# A nanobody against a TubC N-terminal docking domain-containing protein

The target is a TubC N-terminal docking domain-containing protein from Bacillaceae, possibly a single domain of it. The binder is a 122-residue nanobody.

Target sequence: MICSILRQVEQYGSVLSKEGDRLKVENPGALPDLLKQQIRLHKPKLLEYFSLEEQARNSGWLVYPYGECFEKHVALYSYVFIFAEQNDTYTVWRGTWHDNSHPSKEKIIVEMVDLKTALQRAENYVKWFQK

Starting nanobody: QVQLQESGGGLVQAGGSLRLSCAASGRTLSSYTTGWFRQAPGKEREFVAAVIKYVDKTYNADSVKGRFTISRDNAKNTVSLQMNSLKPEDTAVYYCAATRSLRLTLENVDYWGQGTQVTVSS

Predicted starting complex, target first:
């Protein structure tokens, strides 16, 4: 739902962002009424998402468009990812790729959790891994 | 929805190469883990290779490791399978498949292509 809303807003040539405790919609006239209603309905979740996105960026995560993926390069060939799933859940996955054909190591750290939990679990894993 | 169209199948001699392509319409493949399954006559459909959604990381079945390479072209909205050192046991119908999940499995495929025949002769 969050990723879908962010994607649709861009598809109509608009931008959704957080400004303090408020959502900001640039060019709101470009958005269909149904999409505006979805933004209003999910305002608390959207605000939480933007807060978590900012925290992730400040902690060194690369954030993909629409919050679909968060990536941290944790060693020469090793990465930790947070992937958006359906229903506003996320999966934390780590892998080591010496080439692009098969990972030499990989592990699901946690799956189908909210973004706050995914970030906490991913950061805890990164700290352990880099100890 | 997403519609998947395979191309590039055919007849090739053992040791030869083929490149399969899967073109998508409707939505961008970058948000889907996309890959290939294959089904030989009288056998169950089996996983071949996939490229992970959003990132350029891939994984292959053991039986094709080192011989097949999967890649995604986001600009063309296609996924390709380069098949080298082909063996008669690679003969099958190859199906493009896409999932919104992280891993591509038979149980979680959201969209299937029609399939393309690959025949490897001795």
């Amino acid at each position: 739902m969050i990723c879908s809303i962010l994607r649709q807003v861009e598809q109509y040539g608009s931008v959704l962002s957080k400004e303090g405790d408020r959502l900001k919609v640039e060019n709101p006239g470009a958005l269909p009424d149904l999409l505006k209603q979805q933004i209003r309905l999910h305002k608390p979740k959207l605000l939480e998402y933007f807060s978590l996105e900012e925290q992730a960026r400040n902690s060194g995560w690369l954030v993909y468009p629409y919050g679909e993926c968060f990536e941290k390069h944790v060693a020469l060939y090793s990465y930790v990812f947070i992937f958006a799933e359906q229903n506003d859940t996320y999966t934390v996955w780590r892998g080591t790729w010496h080439d692009n054909s098969h990972p030499s190591k990989e592990k699901i750290i946690v799956e189908m959790v909210d973004l706050k939990t995914a970030l906490q679990r991913a950061e805890n894993y990164v700290k352990w891994f880099q100890k | 929805q997403v519609q998947l169209q395979e191309s590039g199948g055919g007849l090739v001699q053992a040791g030869g190469s083929l490149r399969l392509s899967c073109a998508a319409s409707g939505r961008t493949l970058s948000s889907y883990t996309t890959g290939w399954f294959r089904q030989a006559p009288g056998k169950e459909r089996e996983f071949v290779a996939a490229v992970i959604k959003y990132v350029d990381k891939t994984y292959n079945a053991d039986s094709v490791k080192g011989r097949f390479t999967i890649s995604r072209d986001n600009a063309k909205n296609t996924v390709s399978l380069q098949m080298n050192s082909l063996k008669p046991e690679d003969t099958a119908v190859y199906y493009c498949a896409a999932t919104r999940s992280l891993r591509l499995t038979l149980e979680n495929v959201d969209y299937w292509g029609q399939g393309t025949q690959v025949t490897v002769s001795s």

The site spans several target strands and neighboring loops. It offers aromatic side chains (Y64, Y79, F81, F83, W93, W97), acidic ones (E68, E71, E85, E106) and a loop stretch from N100 to P103. The starting nanobody meets it mainly through CDR2, with help from CDR3 and the framework.

All structures and outcomes here are computed predictions, not laboratory measurements. Numbering is sequential along each chain, not an antibody scheme, and replacements are always in the binder.

## 1. T28I/T58V

This variant is predicted to bind about as well as the starting design. Binder position 28, in CDR1, has no steady target contact with either side chain. In CDR2, V58 keeps the backbone hydrogen bond to target W97 but, lacking a hydroxyl, trades the bonds to the target's N100 and S101 backbone for packing on S101. Those polar contacts appear dispensable. The starting design remains the running best.

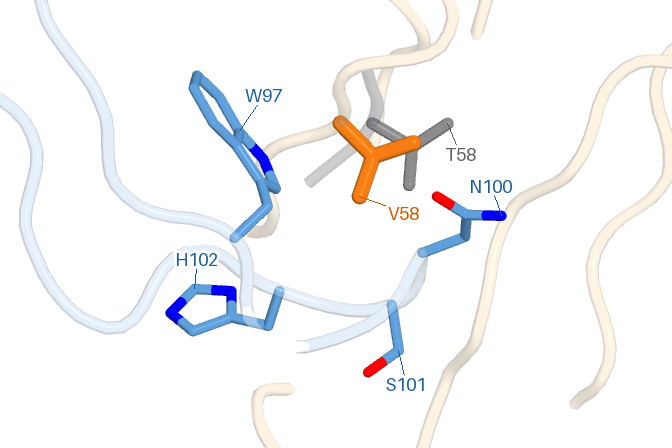
T58V near target W97, N100, S101 and H102, with the old side chain gray, the new one orange and target residues blue. Dashes in these pictures mark polar contacts in a single prediction; the text follows the consensus of the predictions, so the two can differ.

## 2. K53R/K57R

The calculation strongly favors this pair of CDR2 replacements. Like the lysine before it, R53 lies against target F83 and forms a salt bridge with E85, though the hydrogen bond to the A84 backbone goes. R57 still packs on target Y79 and W97, leaves F81, and adds a salt bridge with E71 and a hydrogen bond to Y79. The pose shifts, bringing binder F47 onto target H102.

Arginine's long reach and flat, charged tip plausibly suit a surface where acids border aromatic rings, although the credit cannot be split between the two replacements. Both carry forward in the new running best.

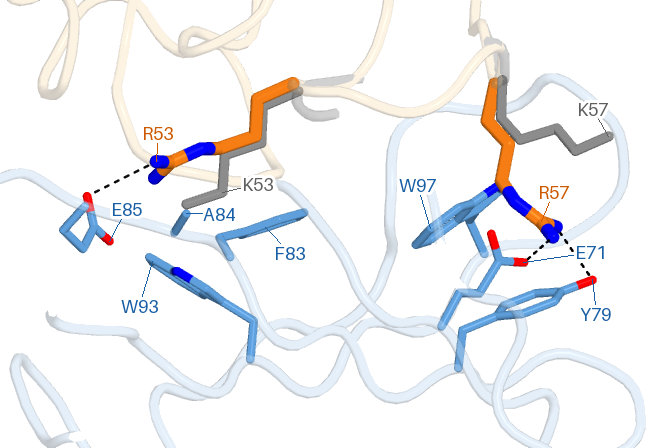
K57R and K53R with target E71, Y79, F83, A84, E85, W93 and W97, the old binder laid onto the new pose.

## 3. S30N/Y32F/I52L/D110L

Predicted binding improves. In CDR2, I52 only grazes target F83, whereas L52 packs against F81 and W97, and binder R53 gains a hydrogen bond to the target's A84 backbone. N30 in CDR1 brushes target E68, while positions 32 (CDR1) and 110 (CDR3) make no steady contact before or after. A better fit of leucine between the aromatic rings is the likeliest explanation, but it is not tested alone. All four replacements join the running best.

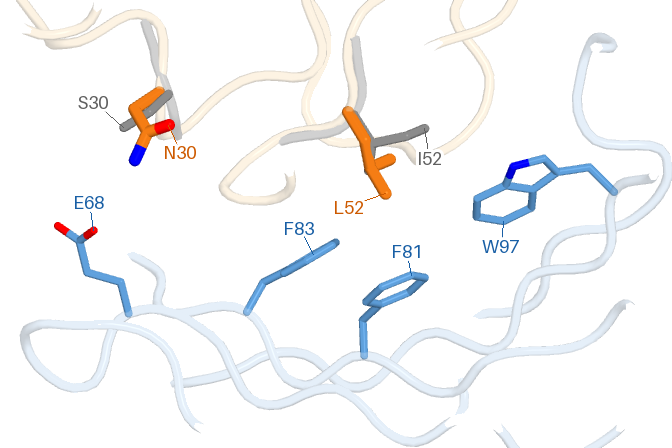
I52L and S30N with target E68, F81, F83 and W97.

## 4. R27E/S101D

This variant is predicted to bind much more weakly than the running best. Binder R27 in CDR1 rests on target Q86, and binder S101 in CDR3 on target W93; neither acidic substitute holds a steady contact. The pose shifts and binder L52 leaves target F81. Added negative charge may be unwelcome at a site already rich in glutamate.

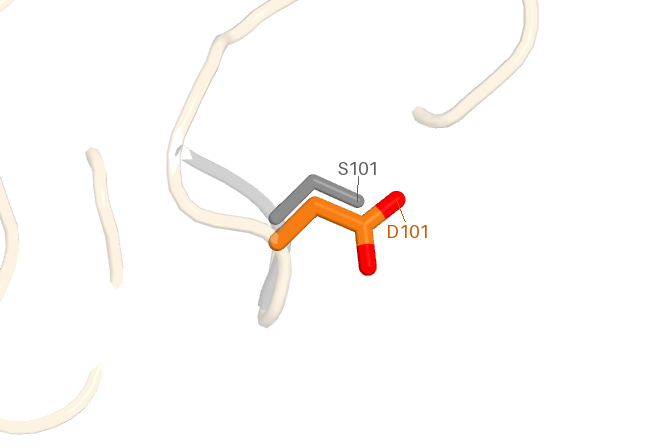
S101D, with the old binder laid onto the new pose and no target residue close enough to draw.

## 5. R53F/R57Y/T58V/Y59F

These CDR2 replacements are predicted to impair binding severely. The model cannot place the variant reliably, so its contacts are unknown. Losing both arginines removes the partners of target E85 and E71, and aromatic rings cannot supply that charge. This seems a likelier cause than T58V, tolerated in variant 1, though Y59F may also contribute.

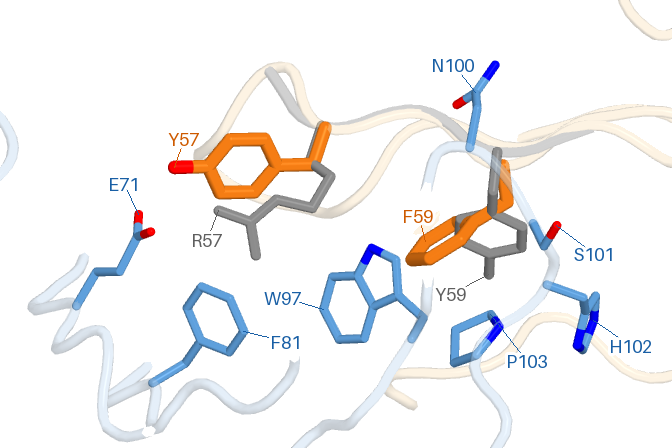
Y59F and R57Y near target E71, F81, W97 and N100 to P103, the variant laid onto the earlier design's pose.

## 6. R27S/T58N/Y59I/L104R

The calculation strongly disfavors this set. Binder Y59 lies along the target loop from N100 to P103, but the smaller I59 reaches only P103. S27 loses target Q86, and R104 in CDR3 exchanges a backbone hydrogen bond to target H102 for a salt bridge with E106. N58 gains a backbone bond to target W97, and the pose shifts. The new polar contacts apparently do not repay the lost packing.

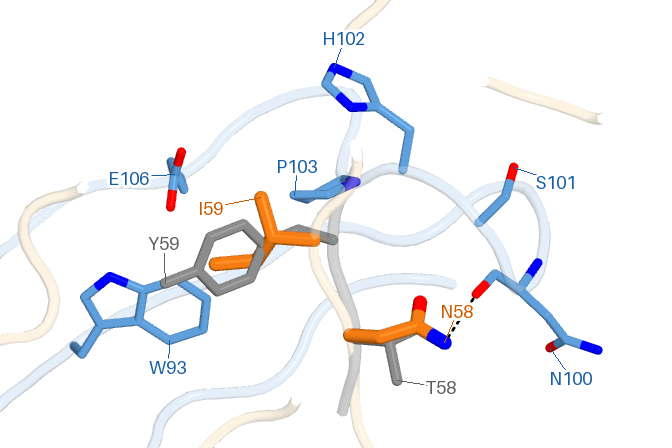
Y59I and T58N with target W93, N100 to P103 and E106, the old binder laid onto the new pose.

## 7. T58I/L104F

Predicted binding is essentially unchanged. I58 makes only glancing contact with target N100, as threonine does, and F104 keeps the backbone hydrogen bond to target H102. Neither side chain does much at the interface, which probably explains the tolerance. Neither replacement is kept.

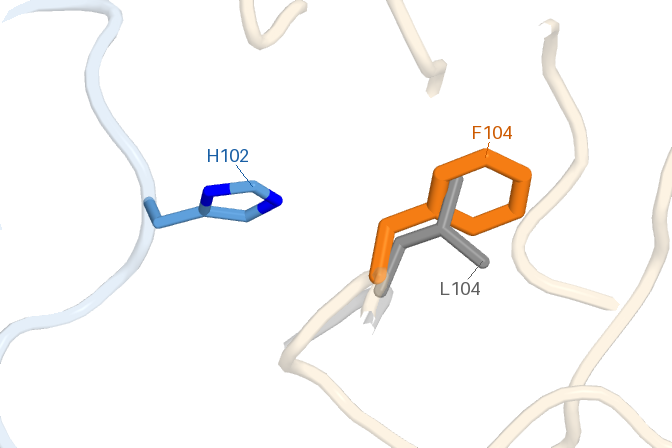
L104F beside target H102.

## 8. R53K/R57Y

Binding is predicted to be far worse with this pair. K53 retains target F83 and the A84 backbone bond, but not the E85 salt bridge. In a shifted pose, Y57 abandons target E71, Y79 and W97 for W93, P103 and E106, and binder L52 comes off F81 and W97. The arginines may therefore help set the orientation of the whole CDR2 loop.

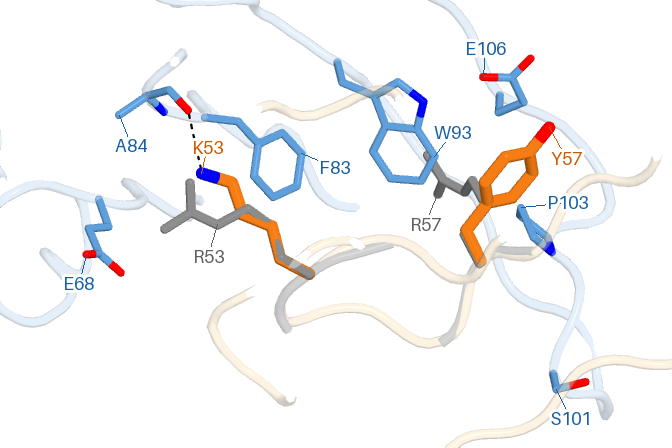
R57Y and R53K with target E68, F83, A84, W93, S101, P103 and E106, the old binder laid onto the new pose.

## 9. R53T/L102N

The calculation disfavors this variant heavily and finds no dependable placement for it. In the running best, binder L102 in CDR3 nestles against target F81, F83, W93 and E106, a largely nonpolar setting that should suit asparagine poorly. Threonine at 53 is short and uncharged, so it cannot replace the salt bridge to target E85. Either loss could account for the result.

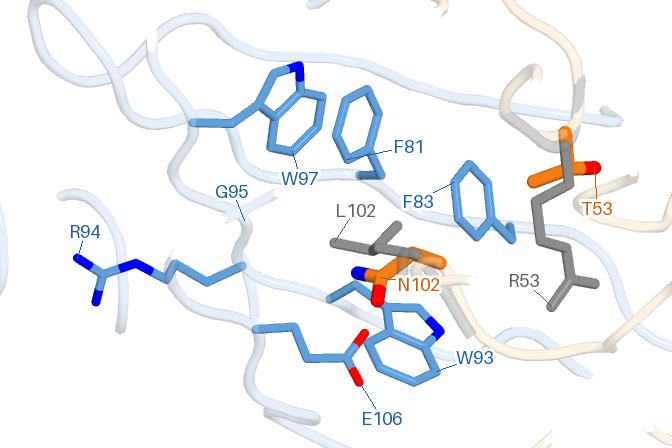
L102N and R53T near target F81, F83, W93, R94, G95, W97 and E106, the variant laid onto the earlier design's pose.

## 10. R53I/Y54R/Y59F/L104V

Much weaker binding is predicted, and the binder's position is too uncertain to read contacts. I53 removes the charge facing target E85, and R54 removes the ring that covers target E68, C69 and F83. Moving the arginine along by one position does not rescue this combination, although the replacements at 59 and 104 cloud the interpretation.

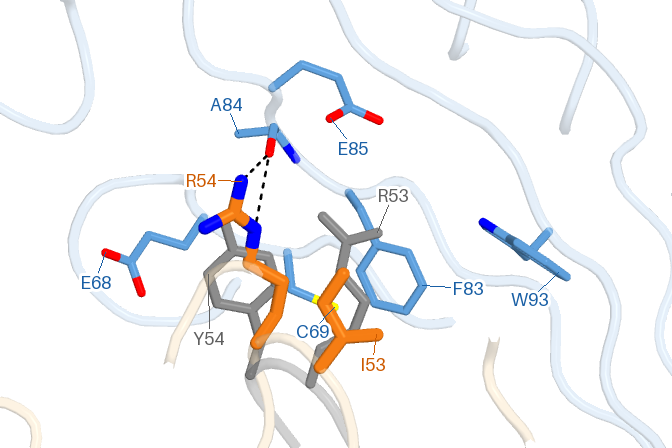
Y54R and R53I with target E68, C69, F83, A84, E85 and W93.

## 11. Y54F/R57K/S101L/R103S

This set is predicted to bind far worse. F54 keeps tyrosine's packing but loses the hydrogen bond to the target's A84 backbone, as does binder R53. K57 stays on target Y79 and W97 without bridging to E71. In CDR3, L101 still touches target W93, while S103 gives up arginine's packing on target H102, P103 and E106 and keeps only a backbone bond to E106. Several modest losses may add up.

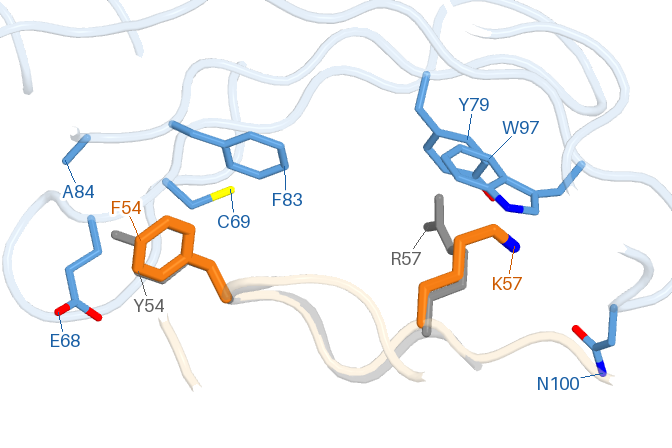
Y54F and R57K with target E68, C69, Y79, F83, A84, W97 and N100.

## 12. L52V/Y54K/Y59F/R103H

The replacements are predicted to impair binding greatly. The shorter V52 loses target F81 and scarcely reaches W97. F59 touches target W97 and N100 but leaves the rest of the loop. K54 gives up target C69 while gaining a salt bridge with E68, and H103 makes extensive contacts with target T96, W97 and P103 to E106. The gains seemingly cannot offset poorer CDR2 packing, so a richer contact network need not mean a better prediction.

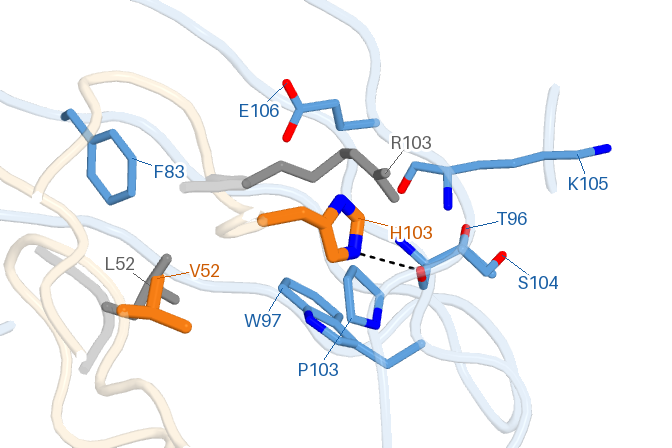
R103H and L52V with target F83, T96, W97 and P103 to E106.

## 13. S101G/R103D

The calculation sees little difference from the running best. G101 only skims target W93 and E106. D103 brings a like charge close to target E106, but retains the backbone bond to it, packs on P103 and hydrogen-bonds to H102. Binder R57 also loses its bridge to target E71. The contacts do not explain why this costs so little, but neither that bridge nor arginine at 103 seems essential. The running best stays as it is.

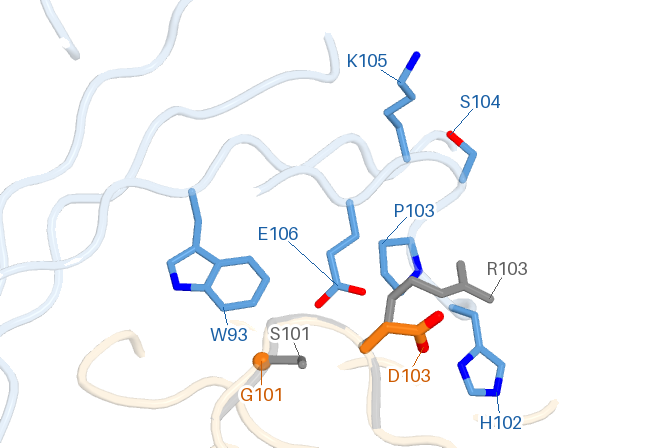
R103D and S101G with target W93 and H102 to E106.

## 14. V55I/L104F

This variant is predicted to bind more weakly. In CDR2, I55 adds target C69 and F83 to valine's contacts with Y64 and F81, while binder R57 loses target E71. F104 keeps its backbone bond to target H102. Since L104F is tolerated in variant 7, suspicion falls on V55I, whose extra bulk may crowd this spot.

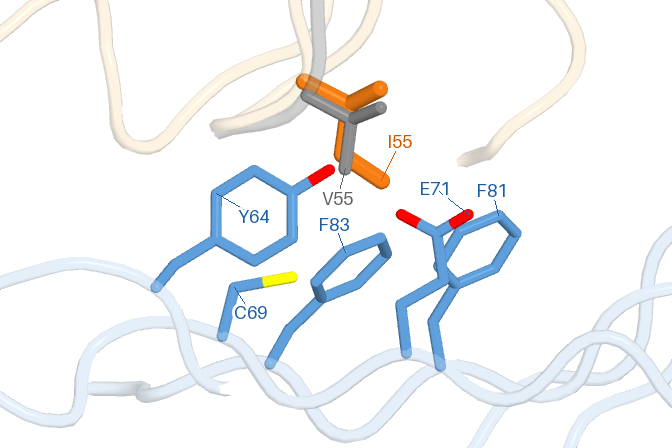
V55I with target Y64, C69, E71, F81 and F83.

## 15. L52H/R57E/S101N/T105I

Predicted binding falls sharply, and no trustworthy pose emerges. E57 reverses the charge that faces target E71, and H52 puts a polar ring where leucine meets target F81 and W97. Both are plausible causes. The CDR3 replacements alter lighter contacts, with target W93 and H102, but cannot be ruled out.

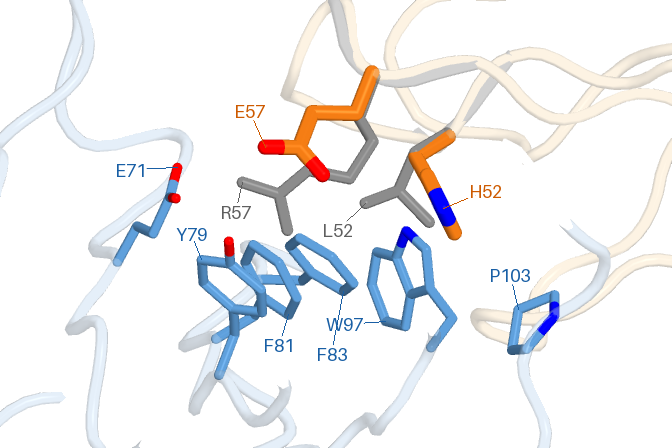
R57E and L52H near target E71, Y79, F81, F83, W97 and P103, the variant laid onto the earlier design's pose.

## 16. R27Y/R57P

The pair is strongly disfavored by the calculation. Y27 loses target Q86, and P57 holds none of arginine's contacts with target E71, Y79 and W97. Binder N60 and K65 also lose their hydrogen bonds to the target loop. Proline's rigid backbone may disturb CDR2 beyond the replaced position.

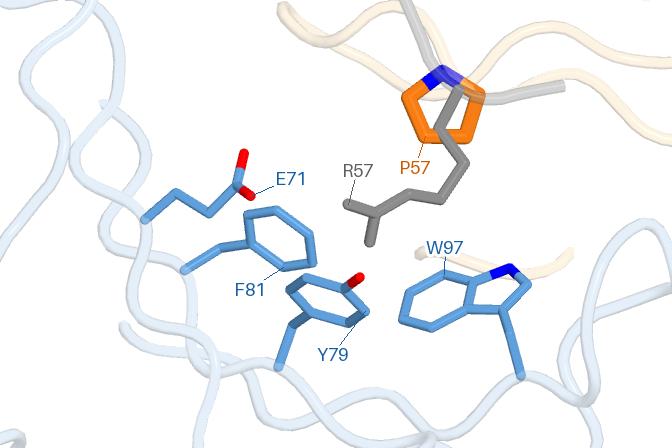
R57P with target E71, Y79, F81 and W97.

## The resulting design and what the target asks of a binder

The overall best is variant 3, which carries S30N/Y32F/I52L/K53R/K57R/D110L. It is predicted to bind far more tightly than the starting design, with a confidently modelled interface.

Final nanobody: QVQLQESGGGLVQAGGSLRLSCAASGRTLNSFTTGWFRQAPGKEREFVAAVLRYVDRTYNADSVKGRFTISRDNAKNTVSLQMNSLKPEDTAVYYCAATRSLRLTLENVLYWGQGTQVTVSS

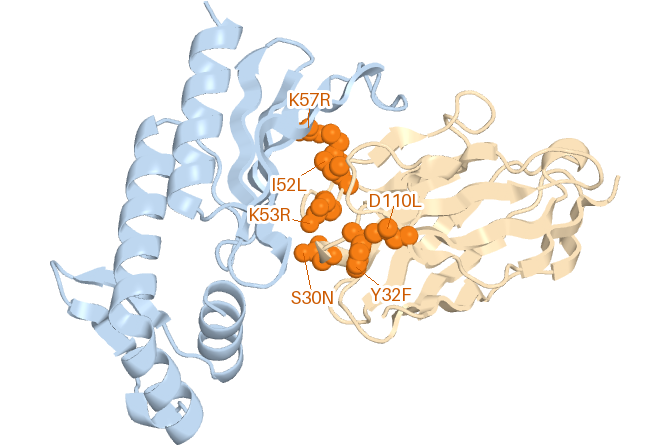
The whole final complex, with the target pale blue, the binder pale orange and the side chains that differ from the start as orange spheres.

The predictions favor an interface led by CDR2, with arginine at binder positions 53 and 57 lying over target aromatics and reaching E85 and E71. Around these, they favor leucine at 52 against target F81 and W97, tyrosine at 54 over E68, C69 and F83, a compact valine at 55, and tyrosine at 59 along the N100 to P103 loop. In CDR3, L102 supplies nonpolar packing on target F81, F83 and W93. Binder R27 may also matter, since every variant that loses its contact with target Q86 is disfavored.

Binder positions 58, 101, 103 and 104 accept some replacements with little predicted change. The calculation disfavors variants that remove either CDR2 arginine, put polar side chains at 52 or 102, shrink 52 or 59, enlarge 55, or add acids at 27 and 101 together. Because every variant combines replacements, these preferences are inferences rather than isolated effects.